Changes to a nanobody designed against an SRPBCC domain-containing protein

The target was an SRPBCC domain-containing protein from Bacillota.

Target sequence, possibly a single domain of the protein: MYKDINLNIHYSSPEEIWHKINEVYKSMPYWAGNDNEVKWIGKDVDLWASVEPSGIQIAGIMPDYIWNEWYSSLRHKLTESLGYEIGEPEEGYAFKYWG

Starting nanobody, numbered sequentially rather than by an antibody scheme: QVQLVESGGGLVQAGASLRLSCAASGSINSGADQIFGWYRQAPGKQRELVAAINLKTGRTNYADSVKGRFTISRDRAKNMVYLQMNSLKPEDTAVYYCNFIQLYGGRLTESWGQGTQVTVSS

Predicted starting complex, target first:
């Protein structure tokens, strides 16, 4: 199934925040990325992340039954690491700006 | 390190148009996320984001105050980013700054231009 979501993490976030995000990304199941590419690859799993003007994008293919747990885990890890509630802006999750 | 050179500012009457340009040179990493932003700062006010574009994907975002009047665009071949400003108002008067961010592996590099003055008289 196609997935395409944005998170309330703004591109102007400081380097400390990006370091924390990268550590969370690497901790998620199926991690297959490197310094230049954020991706998660497995059987029927092909996800990538990018940084867009409207927030972080996560997109690609993942079966719904894997996605539900994976995405919930991602949100929880990011929320704990970044110190504010992480979710989709269109669901009412506000961006945080540090400077 | 990426260097940014802005141009296109000036003094215009309300209702006029201006086109700002930002030329980037230096170490541009083709594999990273790359965001150009135009920011502005009026005297006594906080700097605010006006428009941003992802250089690779072309996706954009705009401040509410400029939607429908300003357009950000890119020329990937020339590493140029433009801000077309139409229907200018006195409240658009500010110093406009070009910003460039590269993100790779949790690392960030950031560059700012020197700024260009835009003055809109009534």
């Amino acid at each position: 199934m196609y997935k395409d979501i944005n998170l309330n993490i703004h591109y102007s976030s400081p380097e400390e925040i990006w370091h924390k995000i990268n550590e969370v990304y690497k901790s998620m199941p199926y991690w297959a990325g490197n310094d230049n590419e954020v991706k998660w690859i497995g059987k029927d799993v092909d996800l990538w992340a990018s940084v867009e003007p409207s927030g972080i994008q996560i997109a690609g293919i993942m079966p719904d039954y894997i996605w539900n747990e994976w995405y919930s885990s991602l949100r929880h890890k990011l929320t704990e690491s970044l110190g504010y509630e992480i979710g989709e802006p269109e669901e009412g999750y506000a961006f945080k700006y540090w400077g | 390190q990426v260097q940014l050179v802005e141009s296109g500012g000036g003094l215009v009457q309300a209702g006029a148009s201006l086109r700002l340009s930002c030329a980037a040179s230096g170490s541009i990493n083709s594999g990273a996320d790359q965001i150009f932003g135009w920011y502005r700062q009026a005297p006594g006010k906080q700097r605010e984001l006006v428009a941003a574009i992802n250089l690779k994907t072309g996706r954009t975002n705009y401040a509410d105050s400029v939607k429908g009047r300003f357009t950000i665009s890119r020329d990937r071949a020339k590493n140029m980013v433009y801000l077309q400003m139409n229907s200018l108002k006195p409240e658009d008067t500010a110093v406009y700054y070009c910003n460039f961010i590269q993100l790779y592996g949790g690392r960030l590099t950031e560059s700012w231009g020197q700024g260009t003055q835009v003055t809109v008289s009534s």

Every structure and binding effect described here was predicted by computation, not measured.

The first mutant carried Ala32Gly in CDR1, and predicted affinity increased. Alanine had made no lasting contact, whereas the glycine formed a backbone-to-backbone hydrogen bond with target Asn36. Glycine tolerates backbone angles that other residues disfavor, which probably let CDR1 turn toward this target loop. The mutant became the parent sequence, on which further changes were built.

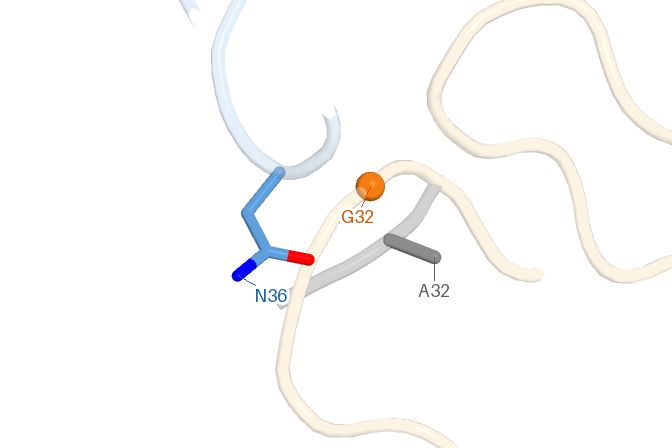
Ala32Gly is shown with target Asn36, with the old side chain in gray, the new one in orange and target residues in blue. In every panel, a dashed line is a polar contact in that particular model; only those that persist from model to model count as bonds in the text.

Gly31Ser, one position earlier in CDR1, underperformed the parent sequence in silico and was dropped. The glycine had only grazed target Asn36, and serine settled against it. However, binder Gly32 lost its backbone bond to that residue, and Gly106 in CDR3 lost its backbone bond to target His19. The added packing seemed a poor trade for main-chain pairing.

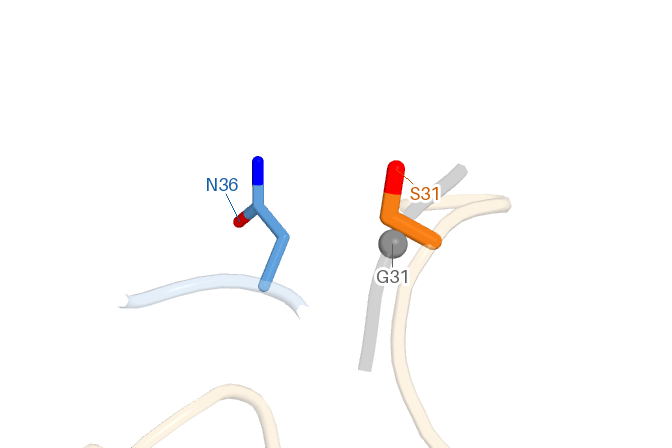
Gly31Ser is shown beside target Asn36.

Asn29Thr in CDR1 and Leu108Asn in CDR3 came together, and the predicted effect was positive. Position 29 had no steady contact before or after. Leu108 had rested against target Glu15 and bonded to it through its backbone; asparagine gave up that bond but lay against both Glu15 and Trp18 on the target helix. Elsewhere, the backbone of binder Gly106 gained a hydrogen bond to target His19, and binder Asp33 came close to the like charge of target Glu52. The contacts pointed toward position 108, but neither change was tested alone. Both entered the parent sequence.

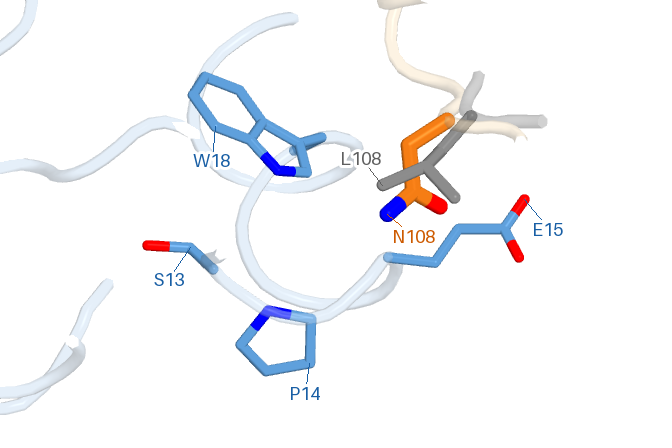
Leu108Asn is shown with target Ser13, Pro14, Glu15 and Trp18.

With Gly32Ala, which restored the original CDR1 residue, predicted affinity decreased. The backbone bond to target Asn36 disappeared, and alanine found no steady partner in its place. This mirrored the first mutant and supported the idea that even a methyl group hindered the local backbone geometry. Gly32 stayed.

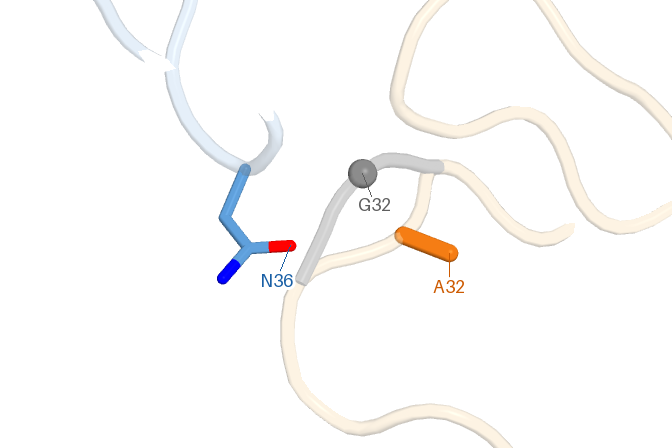
Gly32Ala is shown next to target Asn36.

Asn54Trp in CDR2 had a strongly negative predicted effect and was discarded. The asparagine had hydrogen-bonded to the backbone of target Val51 and to Glu52, against which it also packed. The mutant could not be placed reliably on the target, so its contacts were unknown. A bulky indole was probably unable to fit where a small amide had satisfied the polar groups of this strand.

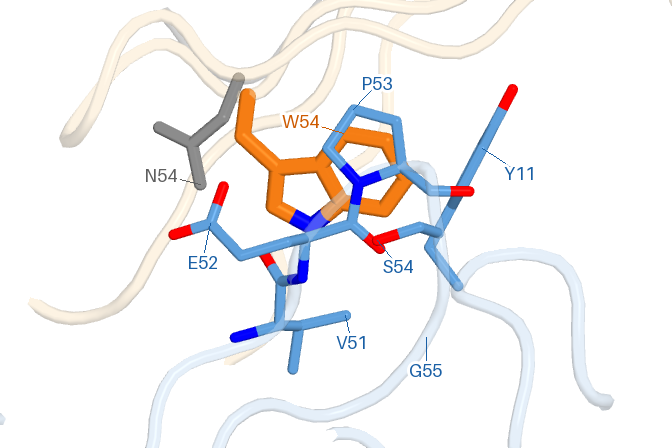
Asn54Trp is superimposed on the parent pose, with target Tyr11 and the stretch from Val51 to Gly55.

The CDR1 mutant Asp33Phe fell far short of the parent sequence in silico. Phenylalanine still lay against target Ser50 and Val51, but the aspartate's hydrogen bond to the Val51 backbone was gone. In CDR3, Gly106 lost its backbone pairing with target His19 and Asn108 left target Trp18, although Ile101 reached target Ser12. The polar anchor apparently mattered more than relief from the nearby charge of target Glu52, and Asp33 was kept.

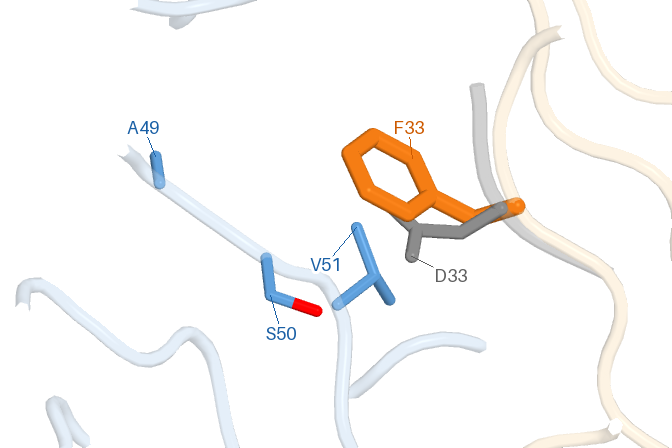
Asp33Phe is shown with target Ala49, Ser50 and Val51.

Combining Gly31Tyr in CDR1 with Gly106Asn in CDR3 lowered predicted affinity. The tyrosine leaned on target Asn36 and, as with serine at that position, the Gly32 backbone bond was lost. Asn106 touched and hydrogen-bonded to target His19, but without the glycine's main-chain pairing. Binder Asn108 also slipped off target Trp18, and new contacts, including a bond from the binder's Gly105 backbone to target Asn22, evidently did not compensate. Either change could have been responsible, and neither was retained.

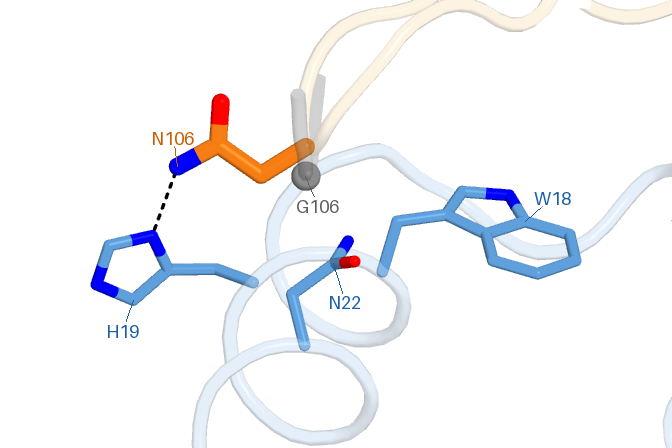
Gly106Asn is shown with target Trp18, His19 and Asn22.

For Ile35Arg in CDR1, predicted affinity decreased sharply. Isoleucine had packed against target Tyr11, a ring also contacted by several other nonpolar binder side chains. The arginine mutant gave no trustworthy binding geometry, plausibly because a long, charged side chain could not be buried in that cluster. The parent sequence stood.

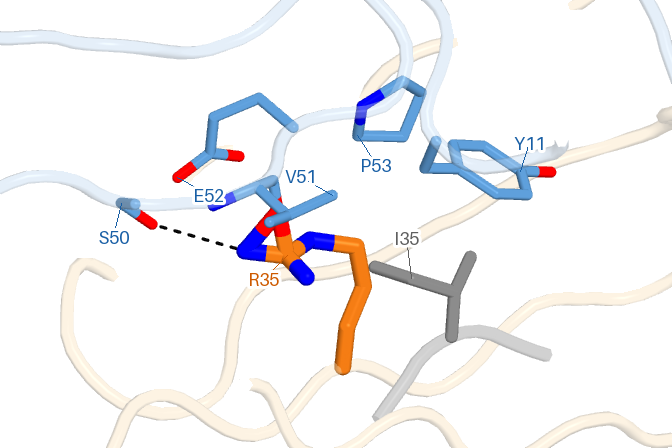
Ile35Arg is shown with target Tyr11, Ser50, Val51, Glu52 and Pro53.

Gly106Val in CDR3 underperformed by a wide margin in silico and was rejected. Glycine had hydrogen-bonded to target His19 through its backbone, whereas valine merely rested on target Asn22. Binder Gly32 lost its bond to target Asn36 and binder Asn108 left target Glu15, while some new packing appeared elsewhere. As with asparagine here, a side chain seemed to interfere with the close approach of the main chain to the helix.

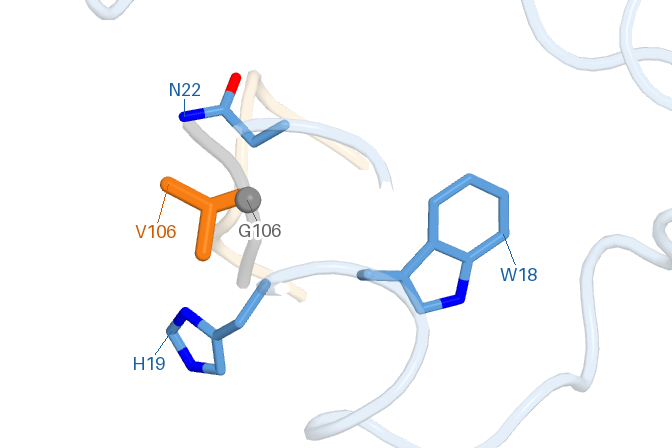
Gly106Val is shown beside target Trp18, His19 and Asn22.

Asn108Lys, also in CDR3, outperformed the parent sequence in silico and replaced it. Lysine kept the packing against target Glu15 and Trp18, regained the backbone bond to Glu15 that leucine had made, and added hydrogen bonds to the backbone of target Ser12 and Ser13. Its long aliphatic stem probably let it lie along the helix while the amine reached carbonyls in the preceding loop. That apparently outweighed the loss of a hydrogen bond between framework Tyr39 and target Tyr11.

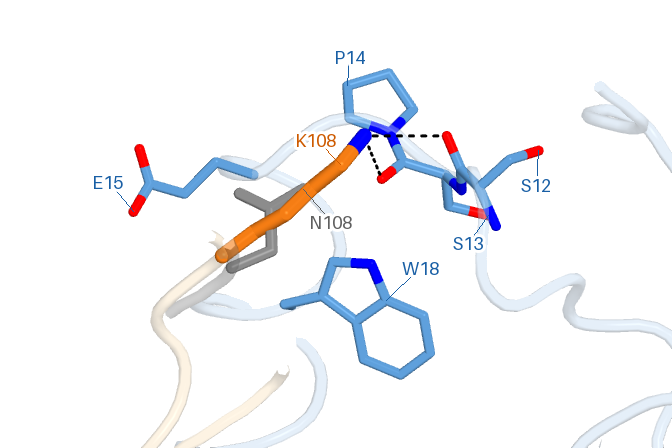
Asn108Lys is shown with target Ser12, Ser13, Pro14, Glu15 and Trp18.

Thr57Ile in CDR2 was paired with Leu103Gly in CDR3, and the predicted effect was strongly negative. Threonine had packed against target Glu52 and hydrogen-bonded to it, while leucine had spanned target Tyr11, Trp18 and Val51. No dependable model of the mutant complex emerged. Emptying that hydrophobic site was a plausible cause, although the loss of the threonine hydroxyl could not be separated from it. Both changes were dropped.

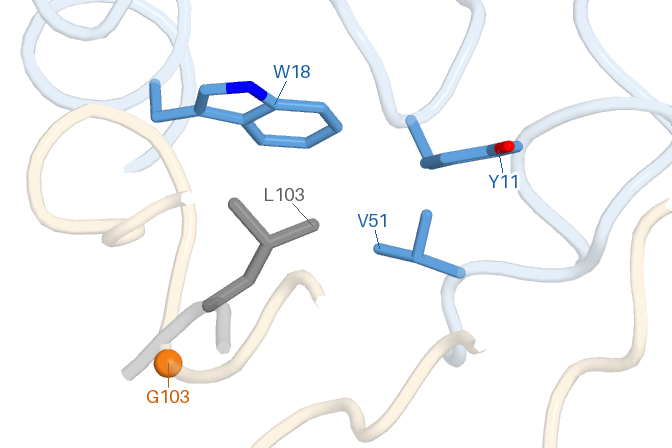
Leu103Gly is superimposed on the parent pose, with target Tyr11, Trp18 and Val51.

Leu103Tyr, at the same CDR3 position, decreased predicted affinity. Tyrosine retained the leucine's contacts with target Tyr11, Trp18 and Val51 and even added a hydrogen bond to the Tyr11 backbone. Binder Ile35 also packed more broadly, but Lys108 lost its backbone bond to target Glu15 and binder Asn61 parted from target Trp98. The larger ring may have been accommodated at the expense of the surrounding fit, and leucine stayed.

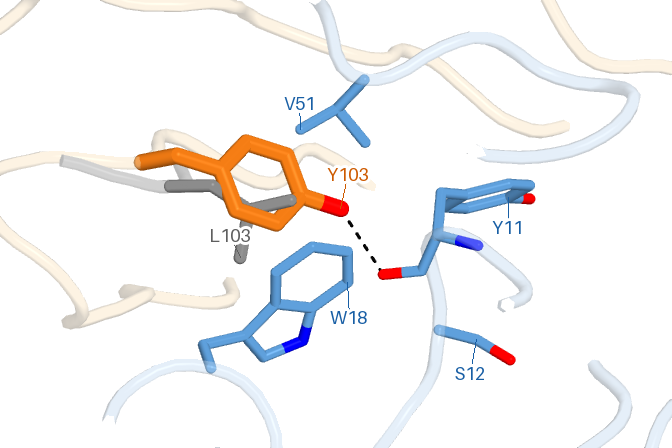
Leu103Tyr is shown with target Tyr11, Ser12, Trp18 and Val51.

When Ala52Gly in CDR2 accompanied Leu103Gly in CDR3, predicted affinity fell steeply. The alanine methyl had sat against target Tyr11 and Pro53, so both changes removed nonpolar surface from around Tyr11, and the mutant's position on the target was left uncertain. Both mutants containing Leu103Gly had now fared very poorly, which cast suspicion on that change without isolating it. The parent sequence was unchanged.

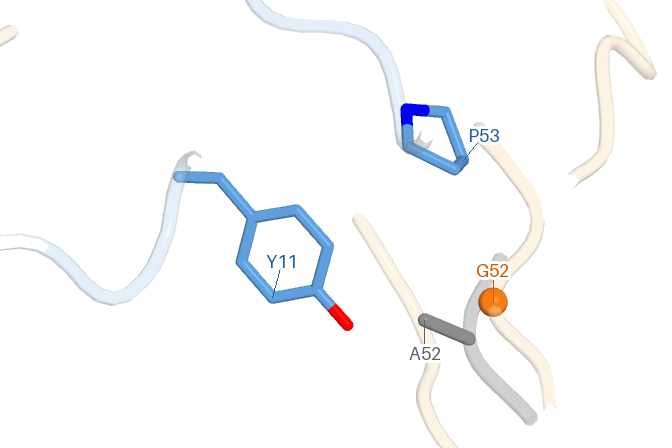
Ala52Gly is shown with target Tyr11 and Pro53.

Phe36His in CDR1 was essentially neutral in silico and was not adopted. Neither ring made a steady contact with the target, and the only new contact was between binder Asn54 and target Pro53. Although it neighbored Ile35, this position appeared to contribute little to the interface.

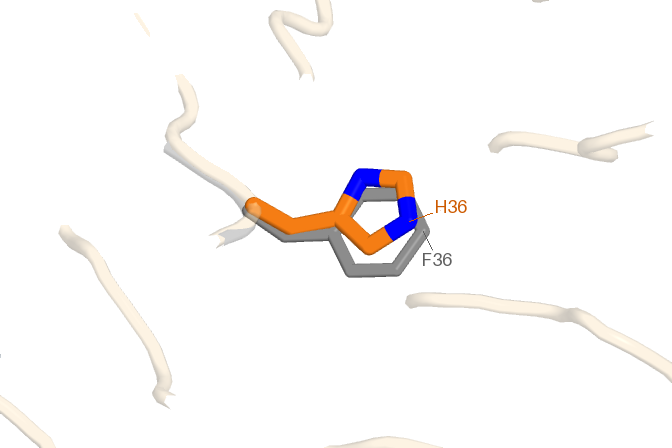
Phe36His is shown with no target residue near enough to be drawn.

Thr57Asp in CDR2 left predicted affinity about where it had been. The threonine's hydrogen bond and packing with target Glu52 gave way to a close approach of like charges. That would ordinarily be unfavorable, so the contacts did not explain the result. Threonine remained in the parent sequence.

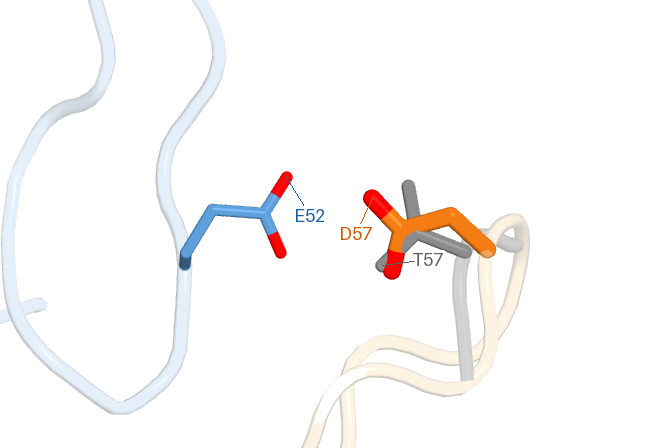
Thr57Asp is shown next to target Glu52.

The charge reversal Arg107Asp in CDR3 had no appreciable predicted effect and was not carried forward. Arginine had only brushed target Glu15. Aspartate placed a like charge near it, and binder Leu103 lost touch with target Tyr11. Position 107 may have been exposed enough for water to screen either charge.

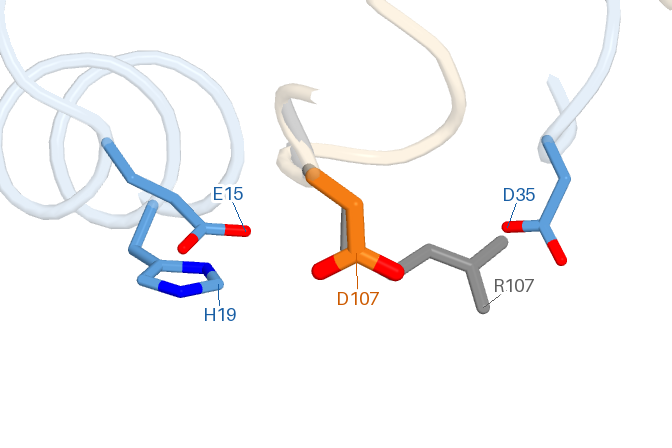
Arg107Asp is shown with target Glu15, His19 and Asp35.

With Lys108Val in CDR3, the predicted effect was large and negative, and lysine was kept. Valine touched only target Trp18, giving up the backbone partners at Ser12 and Ser13 and all contact with Glu15. Binder Leu49 and Leu103 also came away from target Tyr11, as did binder Asn61 from target Trp98. A short, branched side chain presumably lacked both the reach and the polar tip to engage the start of the helix.

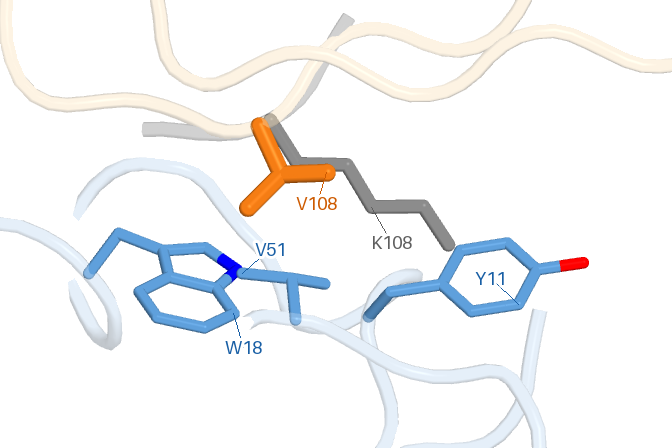
Lys108Val is shown with target Tyr11, Trp18 and Val51, the parent binder superimposed on the mutant's pose.

The best design overall was the one produced by Asn108Lys. It differed from the start by Asn29Thr, Ala32Gly and Leu108Lys, far outperformed it in silico, and had a confidently predicted interface.

Final sequence: QVQLVESGGGLVQAGASLRLSCAASGSITSGGDQIFGWYRQAPGKQRELVAAINLKTGRTNYADSVKGRFTISRDRAKNMVYLQMNSLKPEDTAVYYCNFIQLYGGRKTESWGQGTQVTVSS

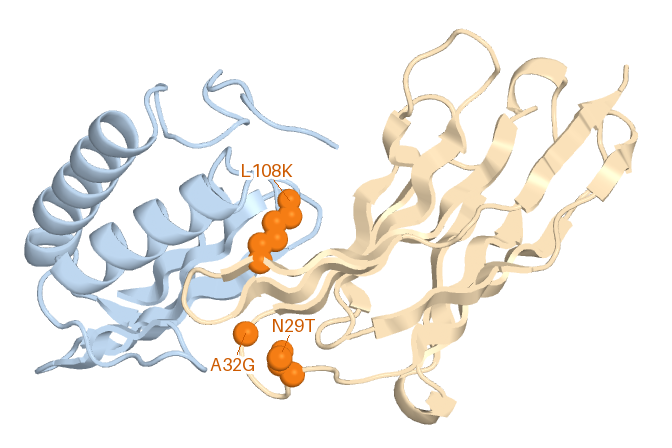
The whole final complex is shown with the target in pale blue, the binder in pale orange and the side chains that differ from the start as orange spheres.

Taken together, the predictions favored a nonpolar center around target Tyr11, supplied by binder Ile35, Leu49, Ala52, Ile101 and Leu103, with the last also reaching target Trp18 and Val51. Beside it they favored small polar side chains at binder positions 33 and 54, able to hydrogen-bond to the backbone of target Val51. Glycine was preferred at 32 and 106, where the binder's main chain paired with target Asn36 and His19, and also at 31. At 108, the best residue tried was lysine, long enough to lie against target Glu15 and Trp18 while bonding to the backbone of Ser12 and Ser13.

The predictions disfavored aromatic bulk at binder positions 33, 54 and 103, arginine at 35, valine at 108, side chains in place of those glycines, and combinations that stripped away Leu103. Positions 36, 57 and 107 each tolerated the single change tried, without gain. Added contacts were generally a poor bargain in these models when they came at the cost of the parent's main-chain pairing with the target.